Scientist: The target is a response regulator receiver protein from Ktedonobacter racemifer: MPEFLYWNKESTYSGIKTVLIVEDDPDIGEMLVEILLAETPYQVKLIQDASTAREIVRTLTPQLVILDYLLPHMDGVACLDALRARKGLERVPAIIMSANLPKRVRERTDVLLVEKPFDLYQFVALVMQVLETE

The starting design is an 89-residue minibinder: DDDDEEEEKIIKLLEEFIELMEEFKFFIRKGGGDDTEEAEKLFKELIKLFIKLLKKFRRYRRKNDDDEEVKELYKEVIKLFPELFFIFF

The two are predicted to dock like this:
């Protein structure tokens, strides 16, 4: 019973949704985690770089990926494209956060864009809108 | 009782957050935004206090999910943080 109560068979259950946040600033990242945990029923995983993101998706299938555009060693769009190369994540919804979006990113139609500064309540509403599509 | 003590701690932390927020606004209004290191330091302090508030609200609400006054206070606190982003950026 104890072991079984802690285990949510997420891969065989389509009930609990997981949000992956890629944000290298630990304070901003923790803030985003706390607001999502407070306002939504989702599971949230915070990671700080693209290489860790590529590793974690080998065993975690997020239903939404939220990325800061400025990441160590590569931009958030490049990171997203790498994640989407993985089978099962080809069409994963994505939010890119940035203070200054390059023209090539603003012109993409396969991501949602959030310009900094943003309202945290509106951010939560956007996340819920993406994950509660019907 | 213990619930009243925890609510009082939340209010006290919120007062600290508001005071630091007013200090930040004053600093920026006086041209302190040109000193990006000090402005960033104050902003990070505000973020850390805000995170503490969020954690306390989440823990309190889990034990007291029927407390509508605390729920409304939480909603107002959430609105305060974006205002700082608009001031700083």
């Amino acid at each position: 019973m104890p072991e079984f109560l802690y285990w949510n068979k997420e891969s065989t259950y389509s009930g609990i949704k997981t949000v992956l946040i890629v944000e290298d600033d630990p304070d901003i990242g923790e803030m985003l985690v706390e607001i999502l945990l407070a306002e939504t029923p989702y599971q949230v995983k915070l990671i700080q770089d693209a290489s860790t993101a590529r590793e974690i998706v080998r065993t975690l299938t997020p239903q939404l990926v939220i990325l800061d555009y400025l990441l160590p060693h590569m931009d958030g769009v490049a990171c997203l494209d790498a994640l989407r190369a993985r089978k099962g994540l080809e069409r994963v919804p994505a939010i890119i956060m940035s203070a200054n979006l390059p023209k090539r990113v603003r012109e993409r139609t396969d991501v949602l864009l959030v310009e900094k500064p943003f309202d945290l309540y509106q951010f939560v509403a956007l996340v819920m809108q993406v994950l509660e599509t019907e | 009782d213990d619930d009243d003590e925890e609510e009082e701690k939340i209010i006290k932390l919120l007062e600290e957050f508001i005071e630091l927020m007013e200090e930040f606004k004053f600093f920026i209004r006086k041209g302190g935004g040109d000193d990006t290191e000090e402005a960033e330091k104050l902003f990070k302090e505000l973020i850390k206090l805000f995170i503490k508030l969020l954690k306390k609200f989440r823990r309190y609400r889990r034990k007291n999910d029927d407390d509508e006054e605390v729920k409304e206070l939480y909603k107002e606190v959430i609105k305060l943080f974006p205002e700082l982003f608009f001031i700083f950026f």

Where do they meet?

Colleague: The binder's second helix follows the target from Asp27 to Glu39, where acidic side chains surround the hydrophobic Met31 and Ile35. Its third helix reaches the target's Pro117 to Tyr121. All structures and outcomes here are computed predictions, not measurements.

Scientist: Are methionine in place of the binder's Leu54 and leucine in place of its Arg61 expected to increase affinity?

Colleague: No, little change is expected, so the starting sequence remains the working design. Leu54, in the second helix, rests against the target's Glu34, which methionine only grazes. Leucine gives up Arg61's salt bridge to the target's Glu39, suggesting that this bridge is dispensable.

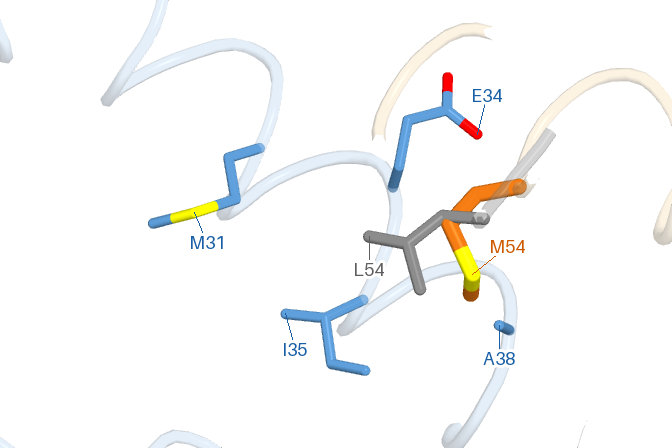
Methionine (orange) in place of Leu54 (gray), with target Met31, Glu34, Ile35 and Ala38 in blue. Dashes in these pictures mark polar contacts in a single prediction; only those that persist from model to model count as bonds in the text.

Scientist: Does a design with phenylalanine in place of Ile51, asparagine in place of Lys55, tyrosine in place of Arg58 and tryptophan in place of Phe85 weaken or strengthen the association?

Colleague: It is predicted to weaken it greatly. No reliable arrangement emerges, so the new contacts are unknown. Removing Lys55 and Arg58 takes away the positive partners of the target's Glu30 and Glu34, a plausible cause.

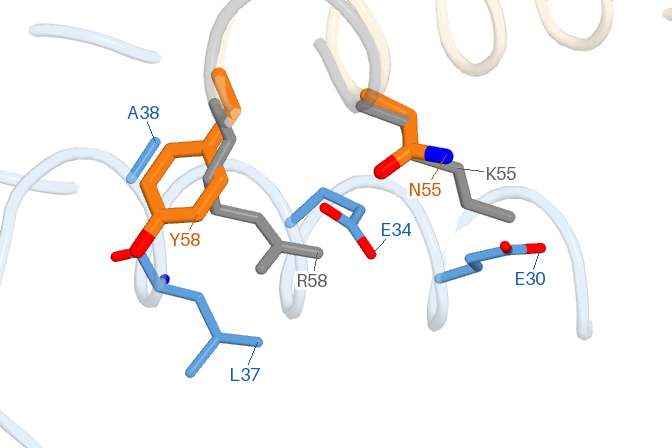
Tyrosine in place of Arg58 and asparagine in place of Lys55, overlaid on the earlier pose beside target Glu30 and Glu34.

Scientist: Is arginine in place of Lys75, with glutamate in place of Phe81, a gain, a loss or neutral?

Colleague: Neutral, as modelled. Both sit in the third helix, where Lys75 has little contact to lose. Glutamate gives up Phe81's contact with target Met31 and approaches the like-charged Asp119, but a hydrogen bond to the target's Leu120 backbone may compensate.

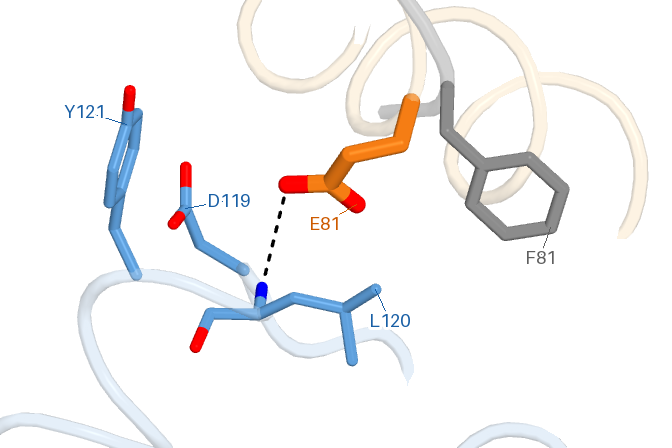
Glutamate in place of Phe81 near target Asp119 and Leu120, with the old binder overlaid on the new pose.

Scientist: What do serine in place of Leu54, glutamine in place of Arg58, histidine in place of Phe81 and valine in place of Phe89 do to the interaction?

Colleague: They loosen it sharply in the prediction, and the binder cannot be placed with confidence. The original residues touch the target's Met31, Glu34, Pro117 and Leu120, so shedding hydrophobic surface and a salt bridge together may be too much.

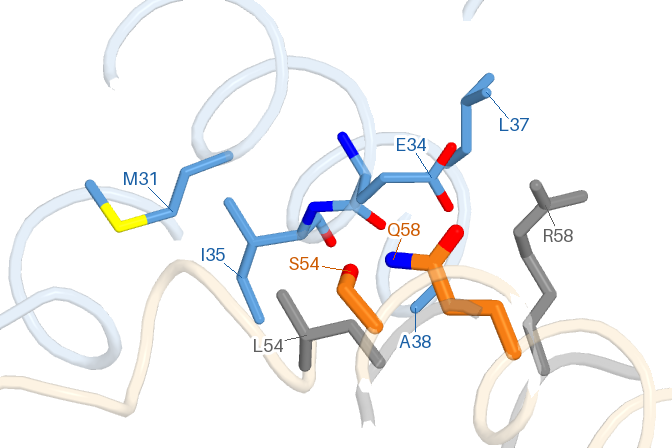
Glutamine in place of Arg58 and serine in place of Leu54, overlaid on the earlier pose near target Glu34 and Leu37.

Scientist: Should leucine in place of Phe81 and methionine in place of Phe89 raise affinity?

Colleague: No change is expected. Leucine keeps the target's Leu120 but loses Met31, while methionine, at the binder's tip, still meets target Pro117. Other hydrophobic side chains apparently stand in for these rings.

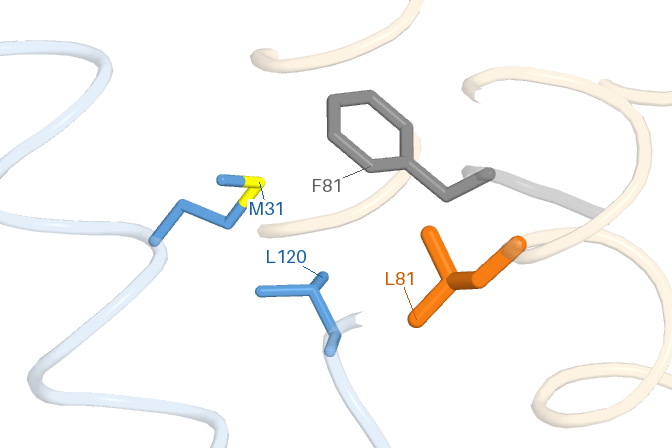
Leucine in place of Phe81, with target Met31 and Leu120.

Scientist: Is the association weaker or stronger with leucine in place of Ile51, valine in place of Lys55, isoleucine in place of Phe85 and methionine in place of Phe86?

Colleague: Much weaker, by prediction, with no trustworthy pose to inspect. Valine cannot reproduce Lys55's salt bridge to target Glu30, and the other mutations reshape side chains facing target Met31 and Pro117. Any could contribute.

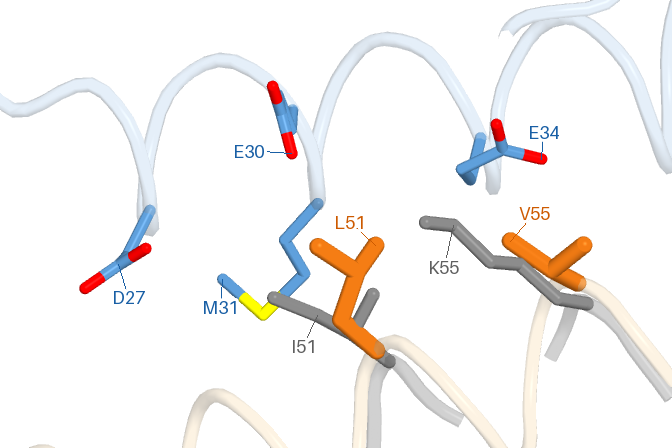
Leucine in place of Ile51 and valine in place of Lys55, with target Asp27, Glu30, Met31 and Glu34.

Scientist: How would you label proline in place of Asp65 with methionine in place of Pro82?

Colleague: A large predicted gain, and this becomes the working design. Pro82 touches the target's Asp119, while methionine also reaches Leu120. Removing proline may steady the third helix, and adding one at 65 may stiffen a loop that makes no lasting target contact. Their contributions cannot be separated.

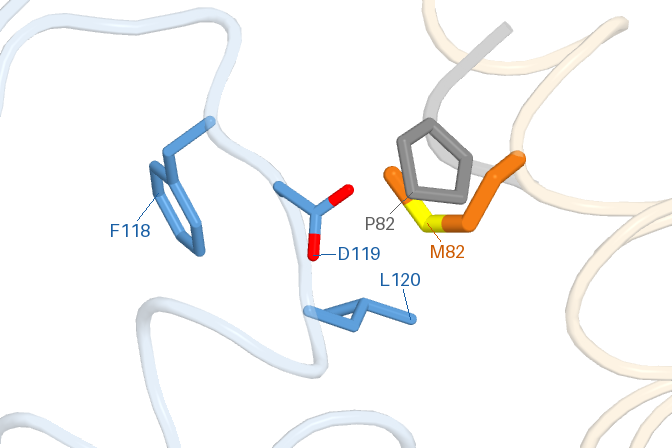
Methionine in place of Pro82, with target Phe118, Asp119 and Leu120.

Scientist: What happens to the interaction with valine in place of Arg58 and histidine in place of Met82?

Colleague: It is predicted to loosen. Histidine keeps methionine's partners, adds the target's Tyr121 and hydrogen-bonds to the Leu120 backbone. Valine, however, touches target Ala38 instead of bridging to Glu34 and lying against Leu37, which may outweigh those additions.

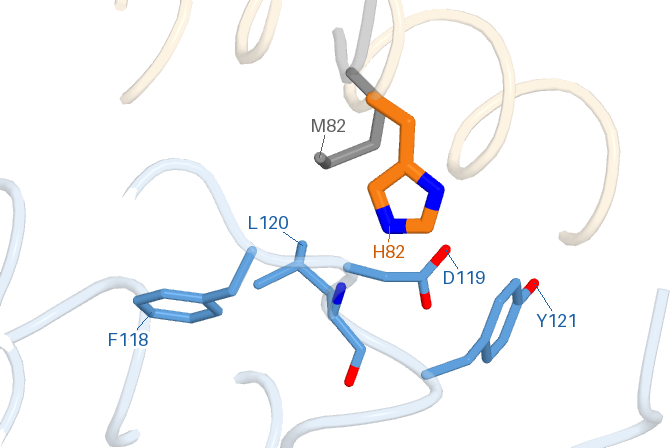
Histidine in place of Met82, with target Asp119, Leu120 and Tyr121.

Scientist: Would alanine in place of Phe50 and glutamine in place of Arg58 increase affinity?

Colleague: No, a large decrease is expected. Phe50, in the second helix, spans the target's Met31 and Leu120, and alanine reaches neither. Neutral glutamine touches target Ala38 but forfeits the Glu34 salt bridge. Both losses may matter.

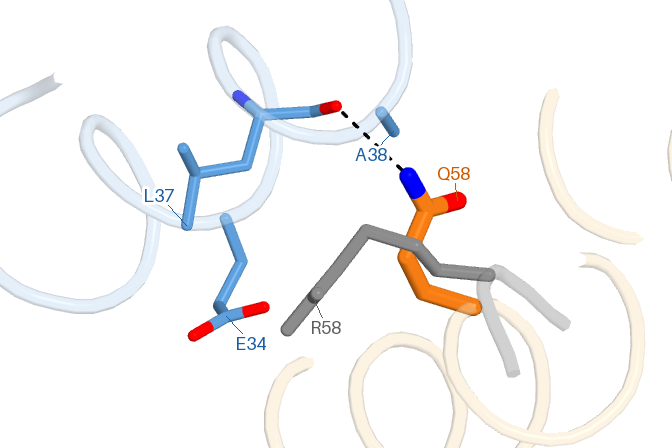
Glutamine in place of Arg58, with target Glu34, Leu37 and Ala38.

Scientist: Do arginine in place of Lys44, valine in place of Ile51, phenylalanine in place of Lys71 and glutamine in place of Phe89 weaken or strengthen the association?

Colleague: They strengthen it in the model, and all four enter the working design. The binder shifts, with arginine preserving the bridges to target Asp25 and Asp27, and valine staying on Glu30 and Met31. Phenylalanine finds the target's aromatic Tyr6 and Trp7, where lysine had no stable partner. Glutamine keeps target Pro117 and hydrogen-bonds to the Phe118 backbone. These new contacts could explain the gain, though no mutation is isolated.

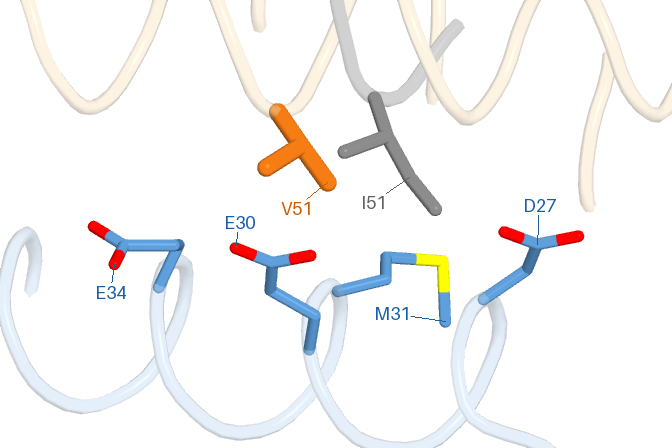
Valine in place of Ile51, with target Asp27, Glu30 and Met31.

Scientist: Gain, loss or neutral for tyrosine in place of Arg58, alanine in place of Arg61, tryptophan in place of Phe81 and phenylalanine in place of Gln89?

Colleague: A large computed loss. Tyrosine trades the bridge to target Glu34 for contact with Trp7, and tryptophan keeps target Met31 but loses Leu120. Hydrogen bonds from Arg61 and Gln89 to the target's backbone disappear, with Phe89 meeting target Ile28 instead. Added rings seem a poor substitute for those polar links.

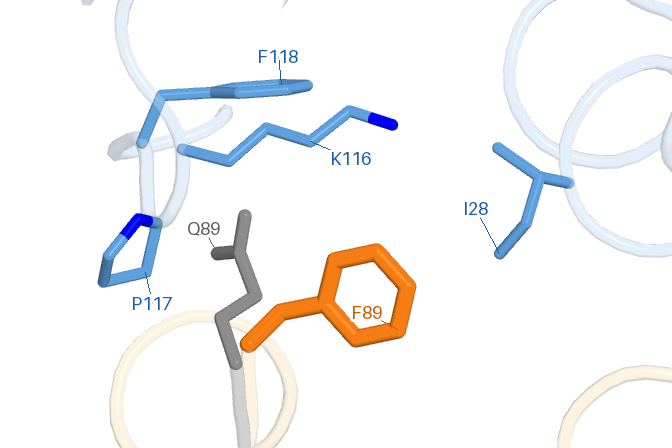
Phenylalanine in place of Gln89, with target Ile28, Pro117 and Phe118.

Scientist: What do leucine in place of Arg44 and valine in place of Pro65 do?

Colleague: They loosen the predicted interaction. Arg44, in the second helix, pairs with the target's Asp25 and Asp27, whereas uncharged leucine merely brushes Asp27. That is the likelier cause, although position 65, still out of contact, could act through the loop's shape.

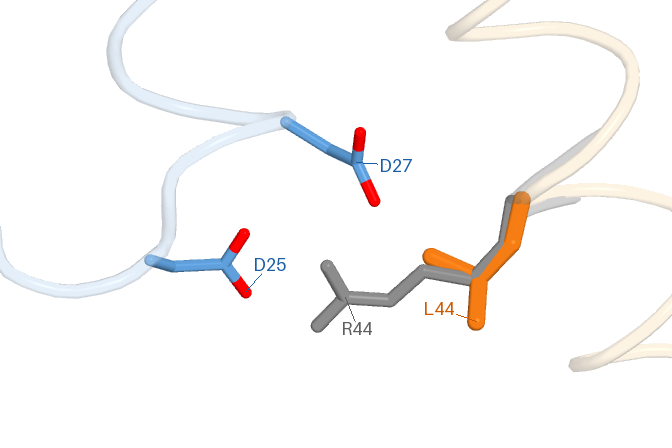
Leucine in place of Arg44, with target Asp25 and Asp27.

Scientist: Is higher affinity expected from histidine in place of Val51 and isoleucine in place of Tyr60?

Colleague: No, a steep drop is expected. Valine sits against the target's Glu30 and Met31, while histidine hydrogen-bonds to Glu34. The binder moves, separating Arg44 from target Asp25 and Phe50 from Met31. Position 60 stays off the interface, so I suspect the larger, polar histidine fits poorly.

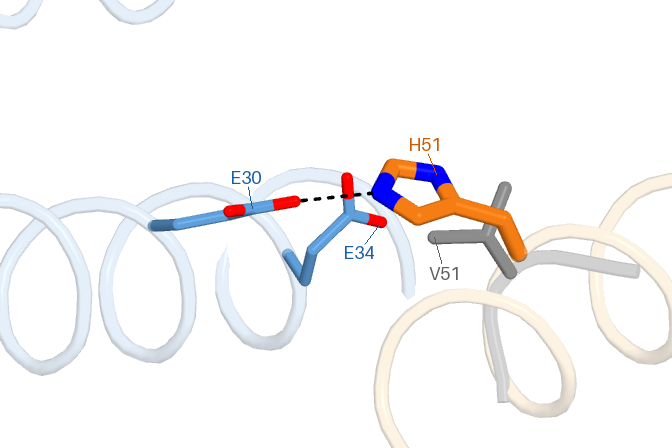
Histidine in place of Val51 near target Glu30 and Glu34, with the old binder overlaid on the new pose.

Scientist: Does serine in place of Arg61, with lysine in place of Phe85, weaken or strengthen the association?

Colleague: Neither, as predicted. Serine loses arginine's hold on target Trp7. Lysine exchanges Phe85's hydrophobic contacts with target Met31, Phe118 and Leu120 for a salt bridge to Asp119. The binder resettles, and the trades appear to balance.

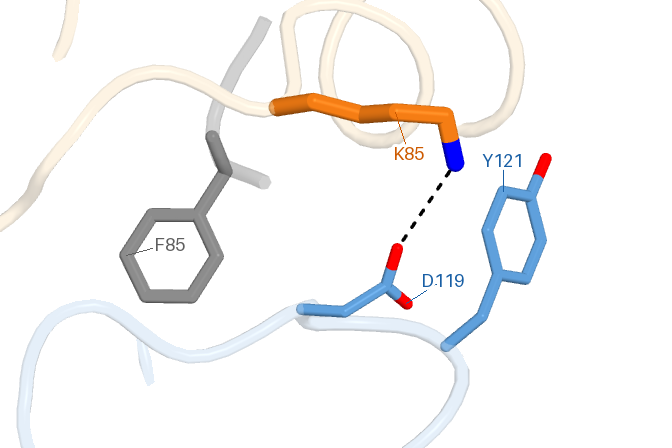
Lysine in place of Phe85 near target Asp119 and Tyr121, with the old binder overlaid on the new pose.

Scientist: Which label fits arginine in place of Lys48 with tyrosine in place of Phe71?

Colleague: Neutral in the prediction, so neither is kept. Arginine, in the second helix, adds a salt bridge to target Asp27, which lysine only touches. Tyrosine loses the target's Tyr6 and Trp7. The effects may cancel, or both may be small.

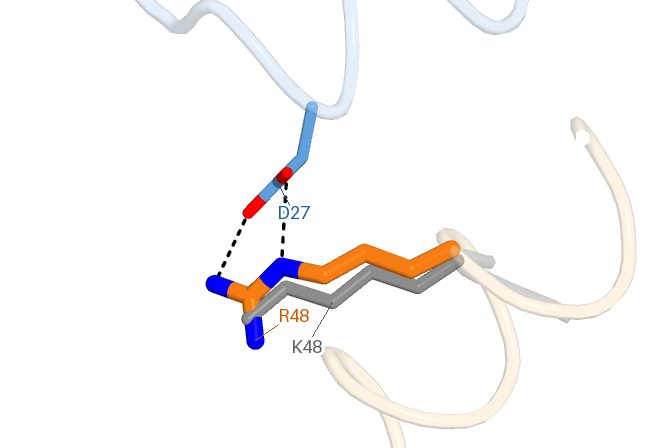
Arginine in place of Lys48, with target Asp27.

Scientist: What does arginine in place of Lys48 do alongside leucine in place of Arg61?

Colleague: The pair tightens the modelled interaction, and both are carried forward. Arg48 again bridges to target Asp27, while leucine releases Trp7. The binder shifts, bringing its Phe50 onto target Ile35 and its Lys75 into a salt bridge with Glu39. Each mutation also appears in a neutral design, so the benefit may depend on context.

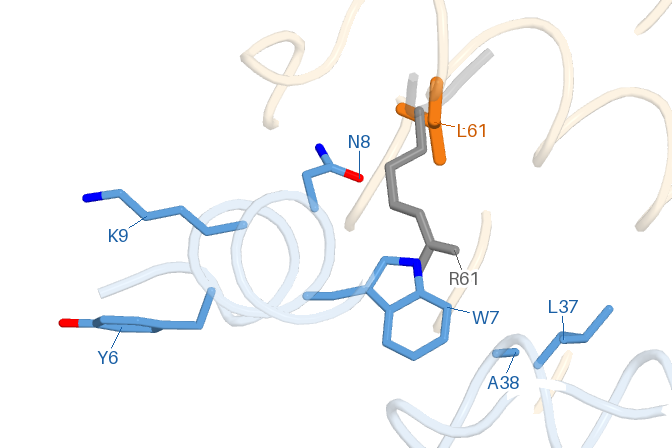
Leucine in place of Arg61, with target Tyr6, Trp7, Leu37 and Ala38.

Scientist: Which design is best overall?

Colleague: That one, predicted to bind far better than the start, with a confidently modelled interface: DDDDEEEEKIIKLLEEFIELMEEFKFFIRKGGGDDTEEAEKLFRELIRLFVKLLKKFRRYLRKNPDDEEVFELYKEVIKLFMELFFIFQ

It carries Arg44, Arg48, Val51, Leu61, Pro65, Phe71, Met82 and Gln89.

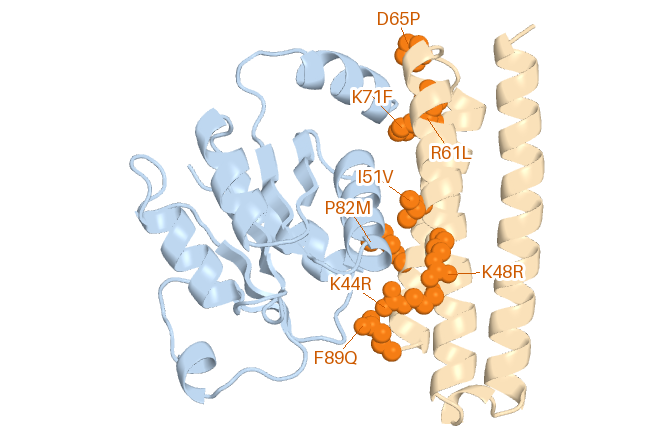
The final complex, with the target pale blue, the binder pale orange and side chains that differ from the start as orange spheres.

Scientist: So what does this target want from a binder?

Colleague: The predictions favor positive charges along the binder's second helix: Arg44 and Arg48 at the target's Asp25 and Asp27 patch, Lys55 at Glu30 and Arg58 at Glu34. Beside them, they favor hydrophobic side chains at binder positions 50, 51, 81, 82 and 85, covering the target's Met31, Ile35 and Leu120. At the edges, Phe71 meets an aromatic target residue, now Phe4, and Gln89 hydrogen-bonds to the target's backbone. Positions 61, 81 and 85 tolerate some variety.

They argue against removing the charge at 44, 55 or 58, trimming Phe50 to alanine, or putting a ring at 51. Every design replacing Arg58 fares worse, but mutations always come in groups, so each of these preferences is an inference.